Nanobody design against Micromonosporaceae YbaB

The target is the DNA-binding protein YbaB from Micromonosporaceae, possibly a single domain of it. Its site combines helical surfaces with neighboring loops and presents both hydrophobic and charged side chains.

Target sequence: MVNAFEATRARILEAGDAMAQLRVTRHSDDRLIEVTIGPDREVLDLHIADSALRRGDGRAIAQAVLSLIAEAQAEFSRTAQAEYQRITGLTVDPAALDGRDGPAALGRLSREMFGG

Starting nanobody sequence: EVQLVESGGGLVQPGGSLRLSCTTSTSVWLPIFMGWYRQAPGKQRELVASIDIEGDTDYADSMKGRFTISRDNARNTVFLEMNNLTTEDTAVYYCNAETLGPSFRLKDYWGQGTQVTVSS

All structures and effects on binding described here are computed, not measured. Each mutant is made from, and compared with, the best design so far, called the template. Replacements are always in the binder.

Phe104Asn, in CDR3, scores far below the starting design. The phenyl ring lies against target Met19, Ala80, Tyr84 and Leu97, whereas the mutant cannot be placed reliably. A small polar amide probably suits this hydrophobic patch poorly.

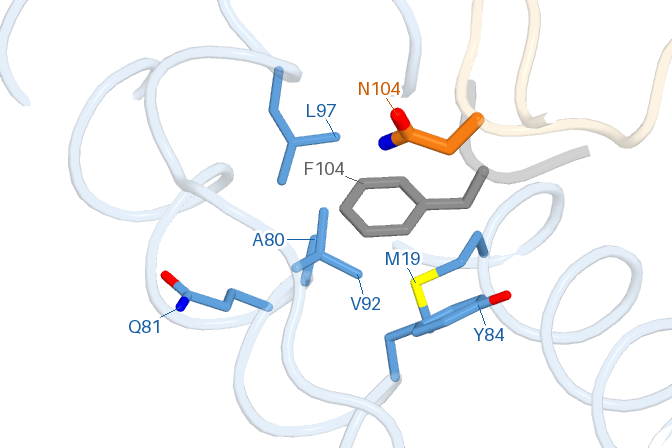
Phe104Asn overlaid on the earlier pose near target Met19, Ala80, Tyr84 and Leu97, with the old side chain gray, the new one orange and target residues blue. Throughout, dashed lines are the polar contacts of just the one model drawn; the discussion ignores those that don't recur across predictions.

Leu30Met/Gly101Leu is predicted to strengthen binding and becomes the template. In CDR1, position 30 trades a faint contact with target Leu106 for packing against target Val92, while the new CDR3 leucine grazes target Leu97, where glycine had no steady partner. The binder also shifts, bringing its Glu54 onto target Leu90 and releasing target Pro103. Better loop packing may explain the gain, but neither replacement is tested alone.

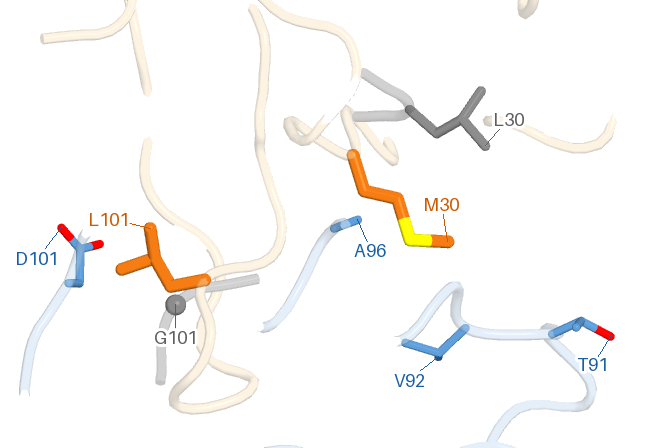
Leu30Met/Gly101Leu near target Val92 and Ala96, with the old binder overlaid on the new pose.

Asp56Ser/Leu100Asp/Leu101Asn is predicted to diminish binding sharply. In the template, CDR2 Asp56 meets target Ala4 and Phe5, and CDR3 Leu100 covers target Tyr84 and Leu97. No credible complex emerges for the mutant, plausibly because both leucines turn polar beside a hydrophobic surface.

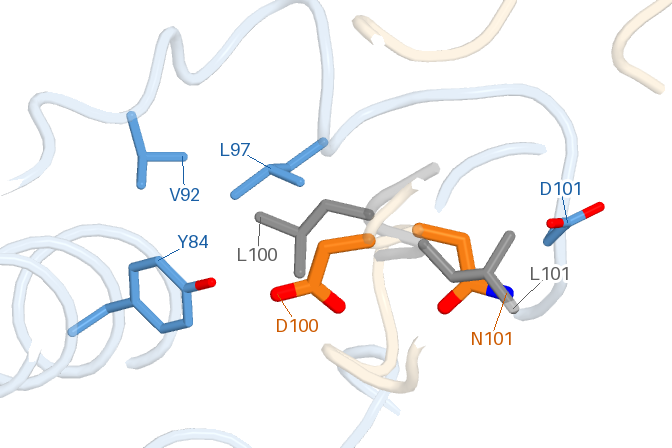
Leu100Asp/Leu101Asn overlaid on the earlier pose near target Tyr84, Val92 and Leu97.

Asp56Gly/Pro102Ser scores about level with the template, which stays. Glycine keeps only a trace of the contact with target Phe5, while CDR3 position 102 exchanges packing against target Leu97 for a backbone hydrogen bond to target Asp98. Binder Leu100 gains a similar bond, but binder Phe104 loses target Leu97. Gains and losses appear to cancel.

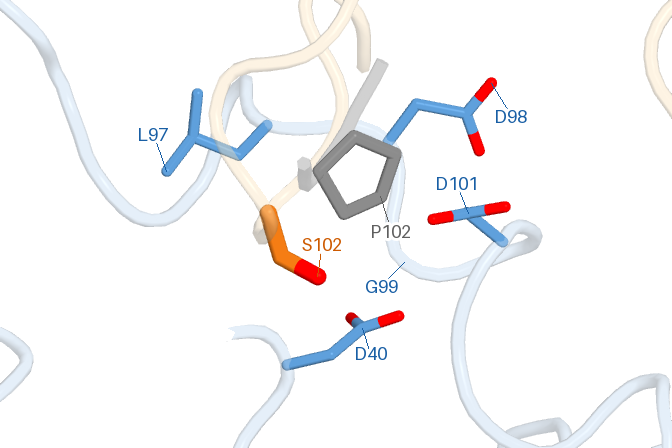
Pro102Ser beside target Leu97, Asp98 and Gly99.

Pro102Phe/Phe104Val is predicted to bind far more weakly. Both original residues touch target Leu97, and the mutant has no dependable binding mode. Valine may be too short to fill the hydrophobic patch, although the added bulk at 102 could also interfere.

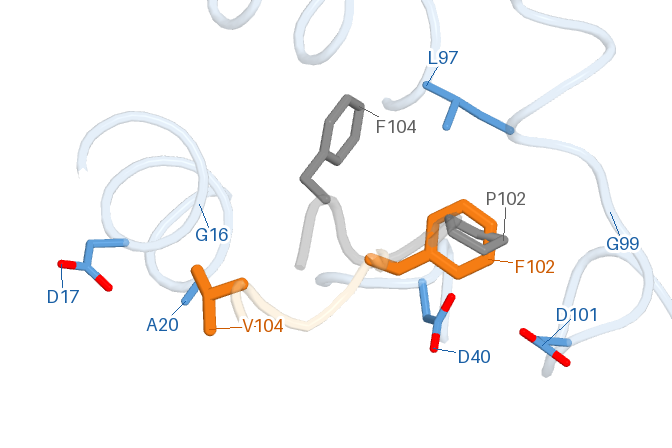
Pro102Phe/Phe104Val overlaid on the earlier pose near target Ala20, Asp40 and Leu97.

Asp52Glu, in CDR2, scores below the template. Either acid rests against target Phe5, but the binder moves, separating its Ile32 from target Ile12 and its Asp56 from target Phe5. With charge unchanged, the extra length is the likely cause.

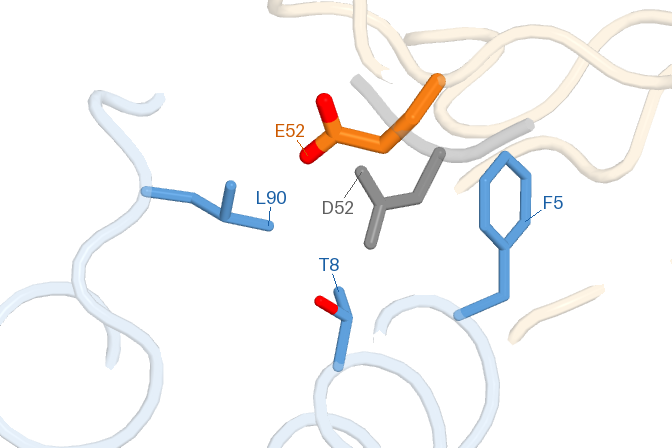
Asp52Glu beside target Phe5, Thr8 and Leu90.

Glu98Ala/Pro102Glu is predicted to weaken binding. Alanine gives up the CDR3 salt bridge to target Arg9, and the new glutamate, though still touching target Leu97, brings negative charge close to target Asp40. Either could hurt, and the new contacts with target Phe5 and Asp98 in the shifted complex apparently fail to compensate.

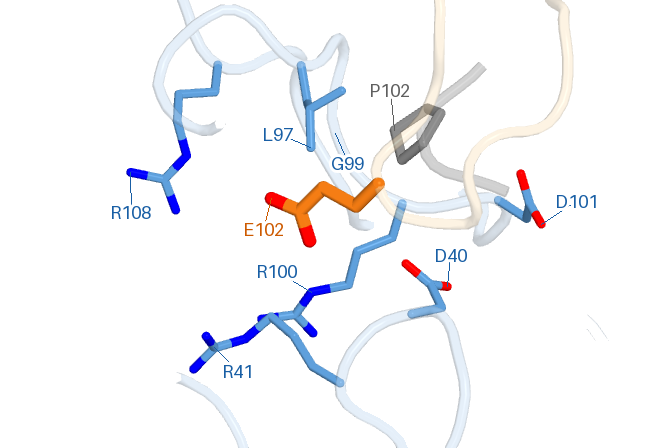
Pro102Glu beside target Asp40, Leu97 and Gly99.

Glu98Ser scores far below the template. Serine cannot form the salt bridge to target Arg9, and the binder's placement becomes uncertain, suggesting that this charge pair matters. The contacts do not explain why serine fares worse than the alanine-containing mutant.

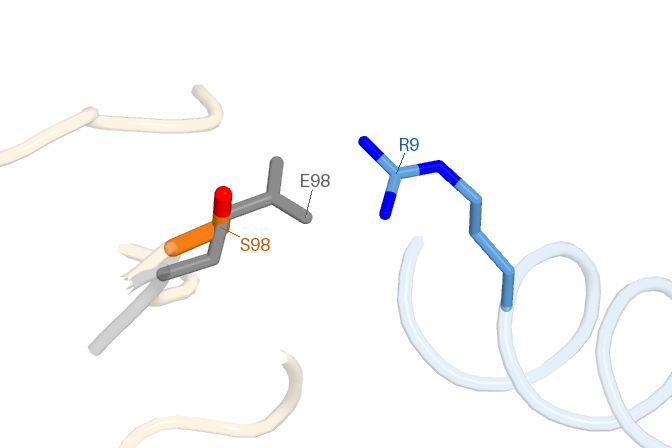
Glu98Ser overlaid on the earlier pose beside target Arg9.

Val28Thr/Asp58Lys/Ser103Gly is predicted to diminish binding. Lysine in CDR2 keeps the contact with target Phe5 and removes a like-charge pairing with target Glu6, which looks helpful. However, CDR3 position 103 loses a backbone hydrogen bond to target Asp40, CDR1 position 28 loses a light touch on target Ala96, and the binder's Met30 and Glu54 slip off target Val92 and Leu90. These losses may outweigh the charge relief and fresh packing elsewhere.

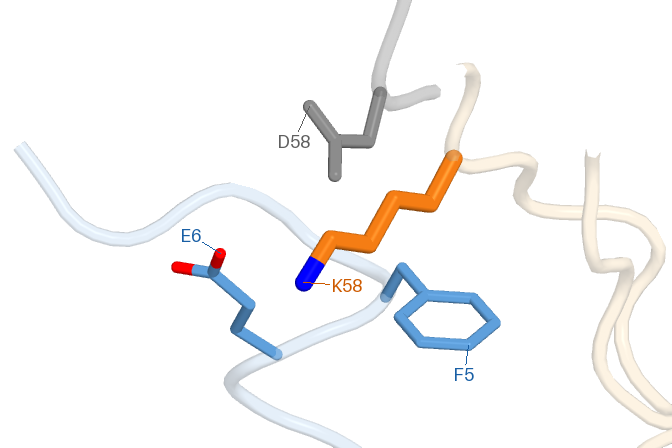
Asp58Lys beside target Phe5 and Glu6.

Phe33Asn/Asp52Thr/Leu106Ile is predicted to bind much more weakly. CDR1 Phe33 spans target Phe5, Arg9 and Ile12, flanked by binder Asp52 on Phe5 and binder Leu106 on Ile12. The mutant finds no convincing position. Losing the ring is a plausible cause, though the β-branched replacements may contribute.

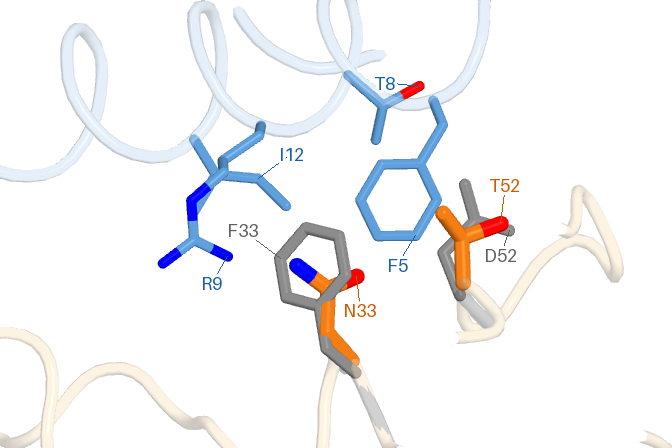
Phe33Asn/Asp52Thr overlaid on the earlier pose near target Phe5, Arg9 and Ile12.

Glu54Asp/Ser103Gly/Phe104Trp scores far below the template. The original residues engage target Leu90, Asp40 and the patch around Tyr84, respectively. With all three altered and no trustworthy model of the complex, the loss cannot be assigned to any one replacement.

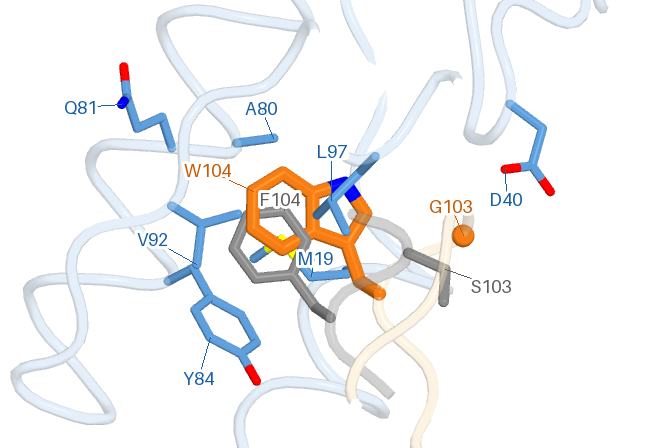
Ser103Gly/Phe104Trp near target Met19, Asp40 and Tyr84.

Pro102Arg/Phe104Trp/Asp108Pro is predicted to boost binding, and all three replacements carry forward. Where proline leaned on target Leu97, arginine makes a backbone hydrogen bond to it and salt bridges to target Asp40 and Asp98. Tryptophan keeps the phenylalanine's partners and adds target Gln81 and Val92. Position 108 has no stable contact before or after, and a shift loosens binder Met30 and Ile32. Charge pairing and broader packing probably help, though their shares are unknown. Tryptophan can evidently fit, so its earlier showing likely reflects the accompanying residues.

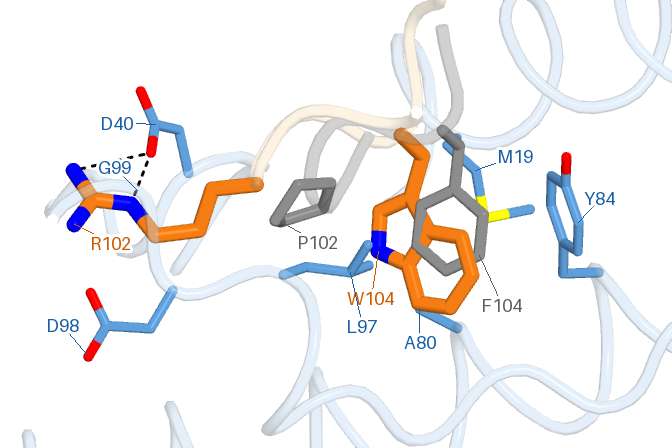
Pro102Arg/Phe104Trp near target Met19, Asp40, Tyr84 and Asp98.

Thr26Phe/Met30Gln leaves predicted binding essentially unchanged and is not kept. Neither CDR1 position holds the target steadily in the template or the mutant, which fits the neutral result. The binder shifts, and its Arg102 parts from target Arg41 at no evident cost.

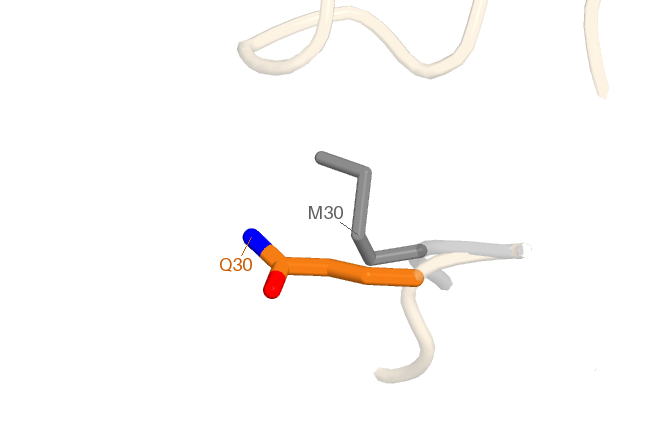
Met30Gln, with the old binder overlaid on the new pose and no target residue near enough to draw.

Val28Thr/Asp58Leu/Leu106Lys is predicted to weaken binding greatly. In the template, binder Val28 has no lasting contact, Asp58 adjoins target Phe5, and Leu106 sits against target Ile12. The mutant's arrangement is unresolved, but placing a charge against that isoleucine is a reasonable suspect.

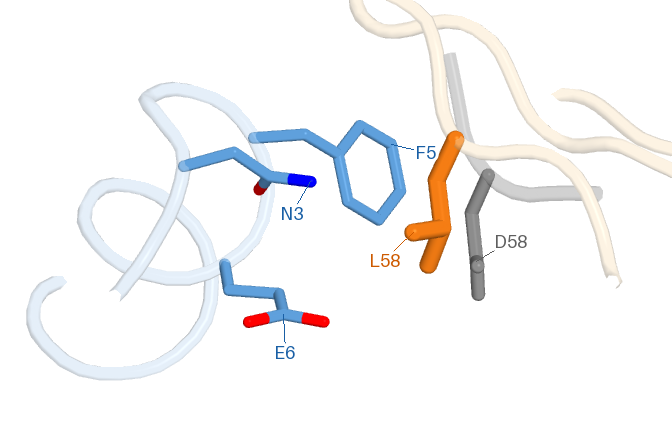
Asp58Leu beside target Asn3, Phe5 and Glu6.

Ile32Met is predicted to bind more tightly and becomes the template. This CDR1 isoleucine only brushes target Ile12 and Leu90, whereas methionine settles against Ile12 as the binder shifts. Its longer, flexible side chain probably reaches the helix more easily.

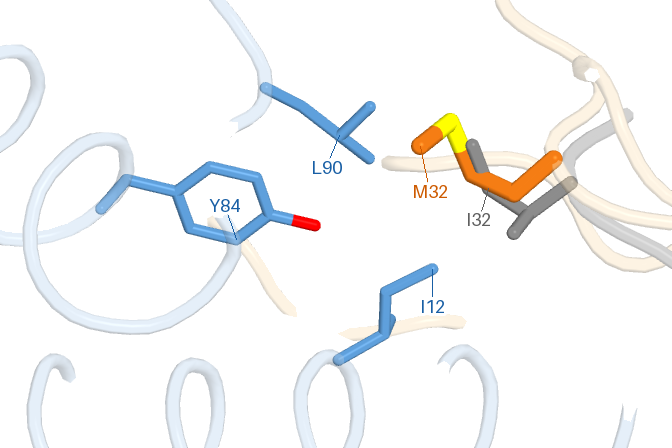
Ile32Met beside target Ile12, Tyr84 and Leu90.

Val28Pro/Ser103Thr scores about the same as the template, which is retained. Position 28 remains marginal, skimming target Ala95 instead of Ala96 and Leu97. Threonine contacts target Asp40 more fully than serine, but binder Arg102 loses target Arg41, perhaps an even trade.

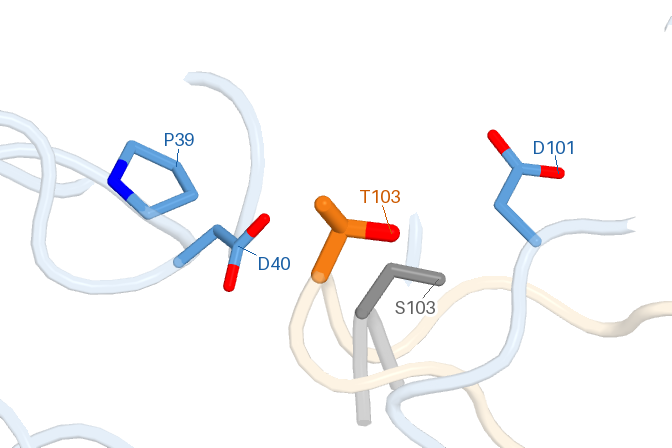
Ser103Thr beside target Pro39, Asp40 and Asp101.

The best design overall carries Leu30Met/Ile32Met/Gly101Leu/Pro102Arg/Phe104Trp/Asp108Pro. It scores far above the starting nanobody, and its interface is modelled with confidence.

Final sequence: EVQLVESGGGLVQPGGSLRLSCTTSTSVWMPMFMGWYRQAPGKQRELVASIDIEGDTDYADSMKGRFTISRDNARNTVFLEMNNLTTEDTAVYYCNAETLLRSWRLKPYWGQGTQVTVSS

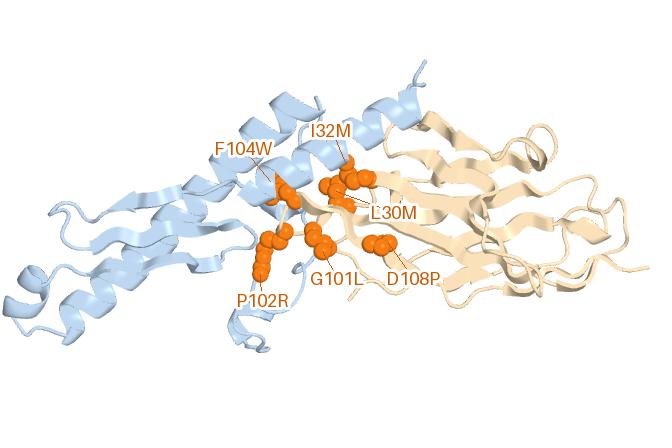
The final complex, with the target pale blue, the binder pale orange and side chains that differ from the start as orange spheres.

Against this target, the predictions favor a binder that covers two hydrophobic areas and pairs with the charges around them. A large aromatic at binder position 104, tryptophan in the best design, fills the patch formed by target Met19, Ala80, Tyr84, Val92 and Leu97, with binder Leu100 alongside. On the helix bearing target Phe5 and Ile12, the preferred binder residues are an aromatic at 33, methionine at 32, leucine at 106 and the shorter acid, aspartate, at 52. The favored charges are binder Glu98 opposite target Arg9 and binder Arg102 opposite target Asp40. Binder Arg105 also pairs with target Asp17, but is never varied.

Single replacements argue against a small polar residue at 104, removing the acid at 98 or lengthening it at 52. Combined mutants suggest, less firmly, avoiding valine at 104, an acid at 102, and polar or charged side chains at 33, 100 and 106.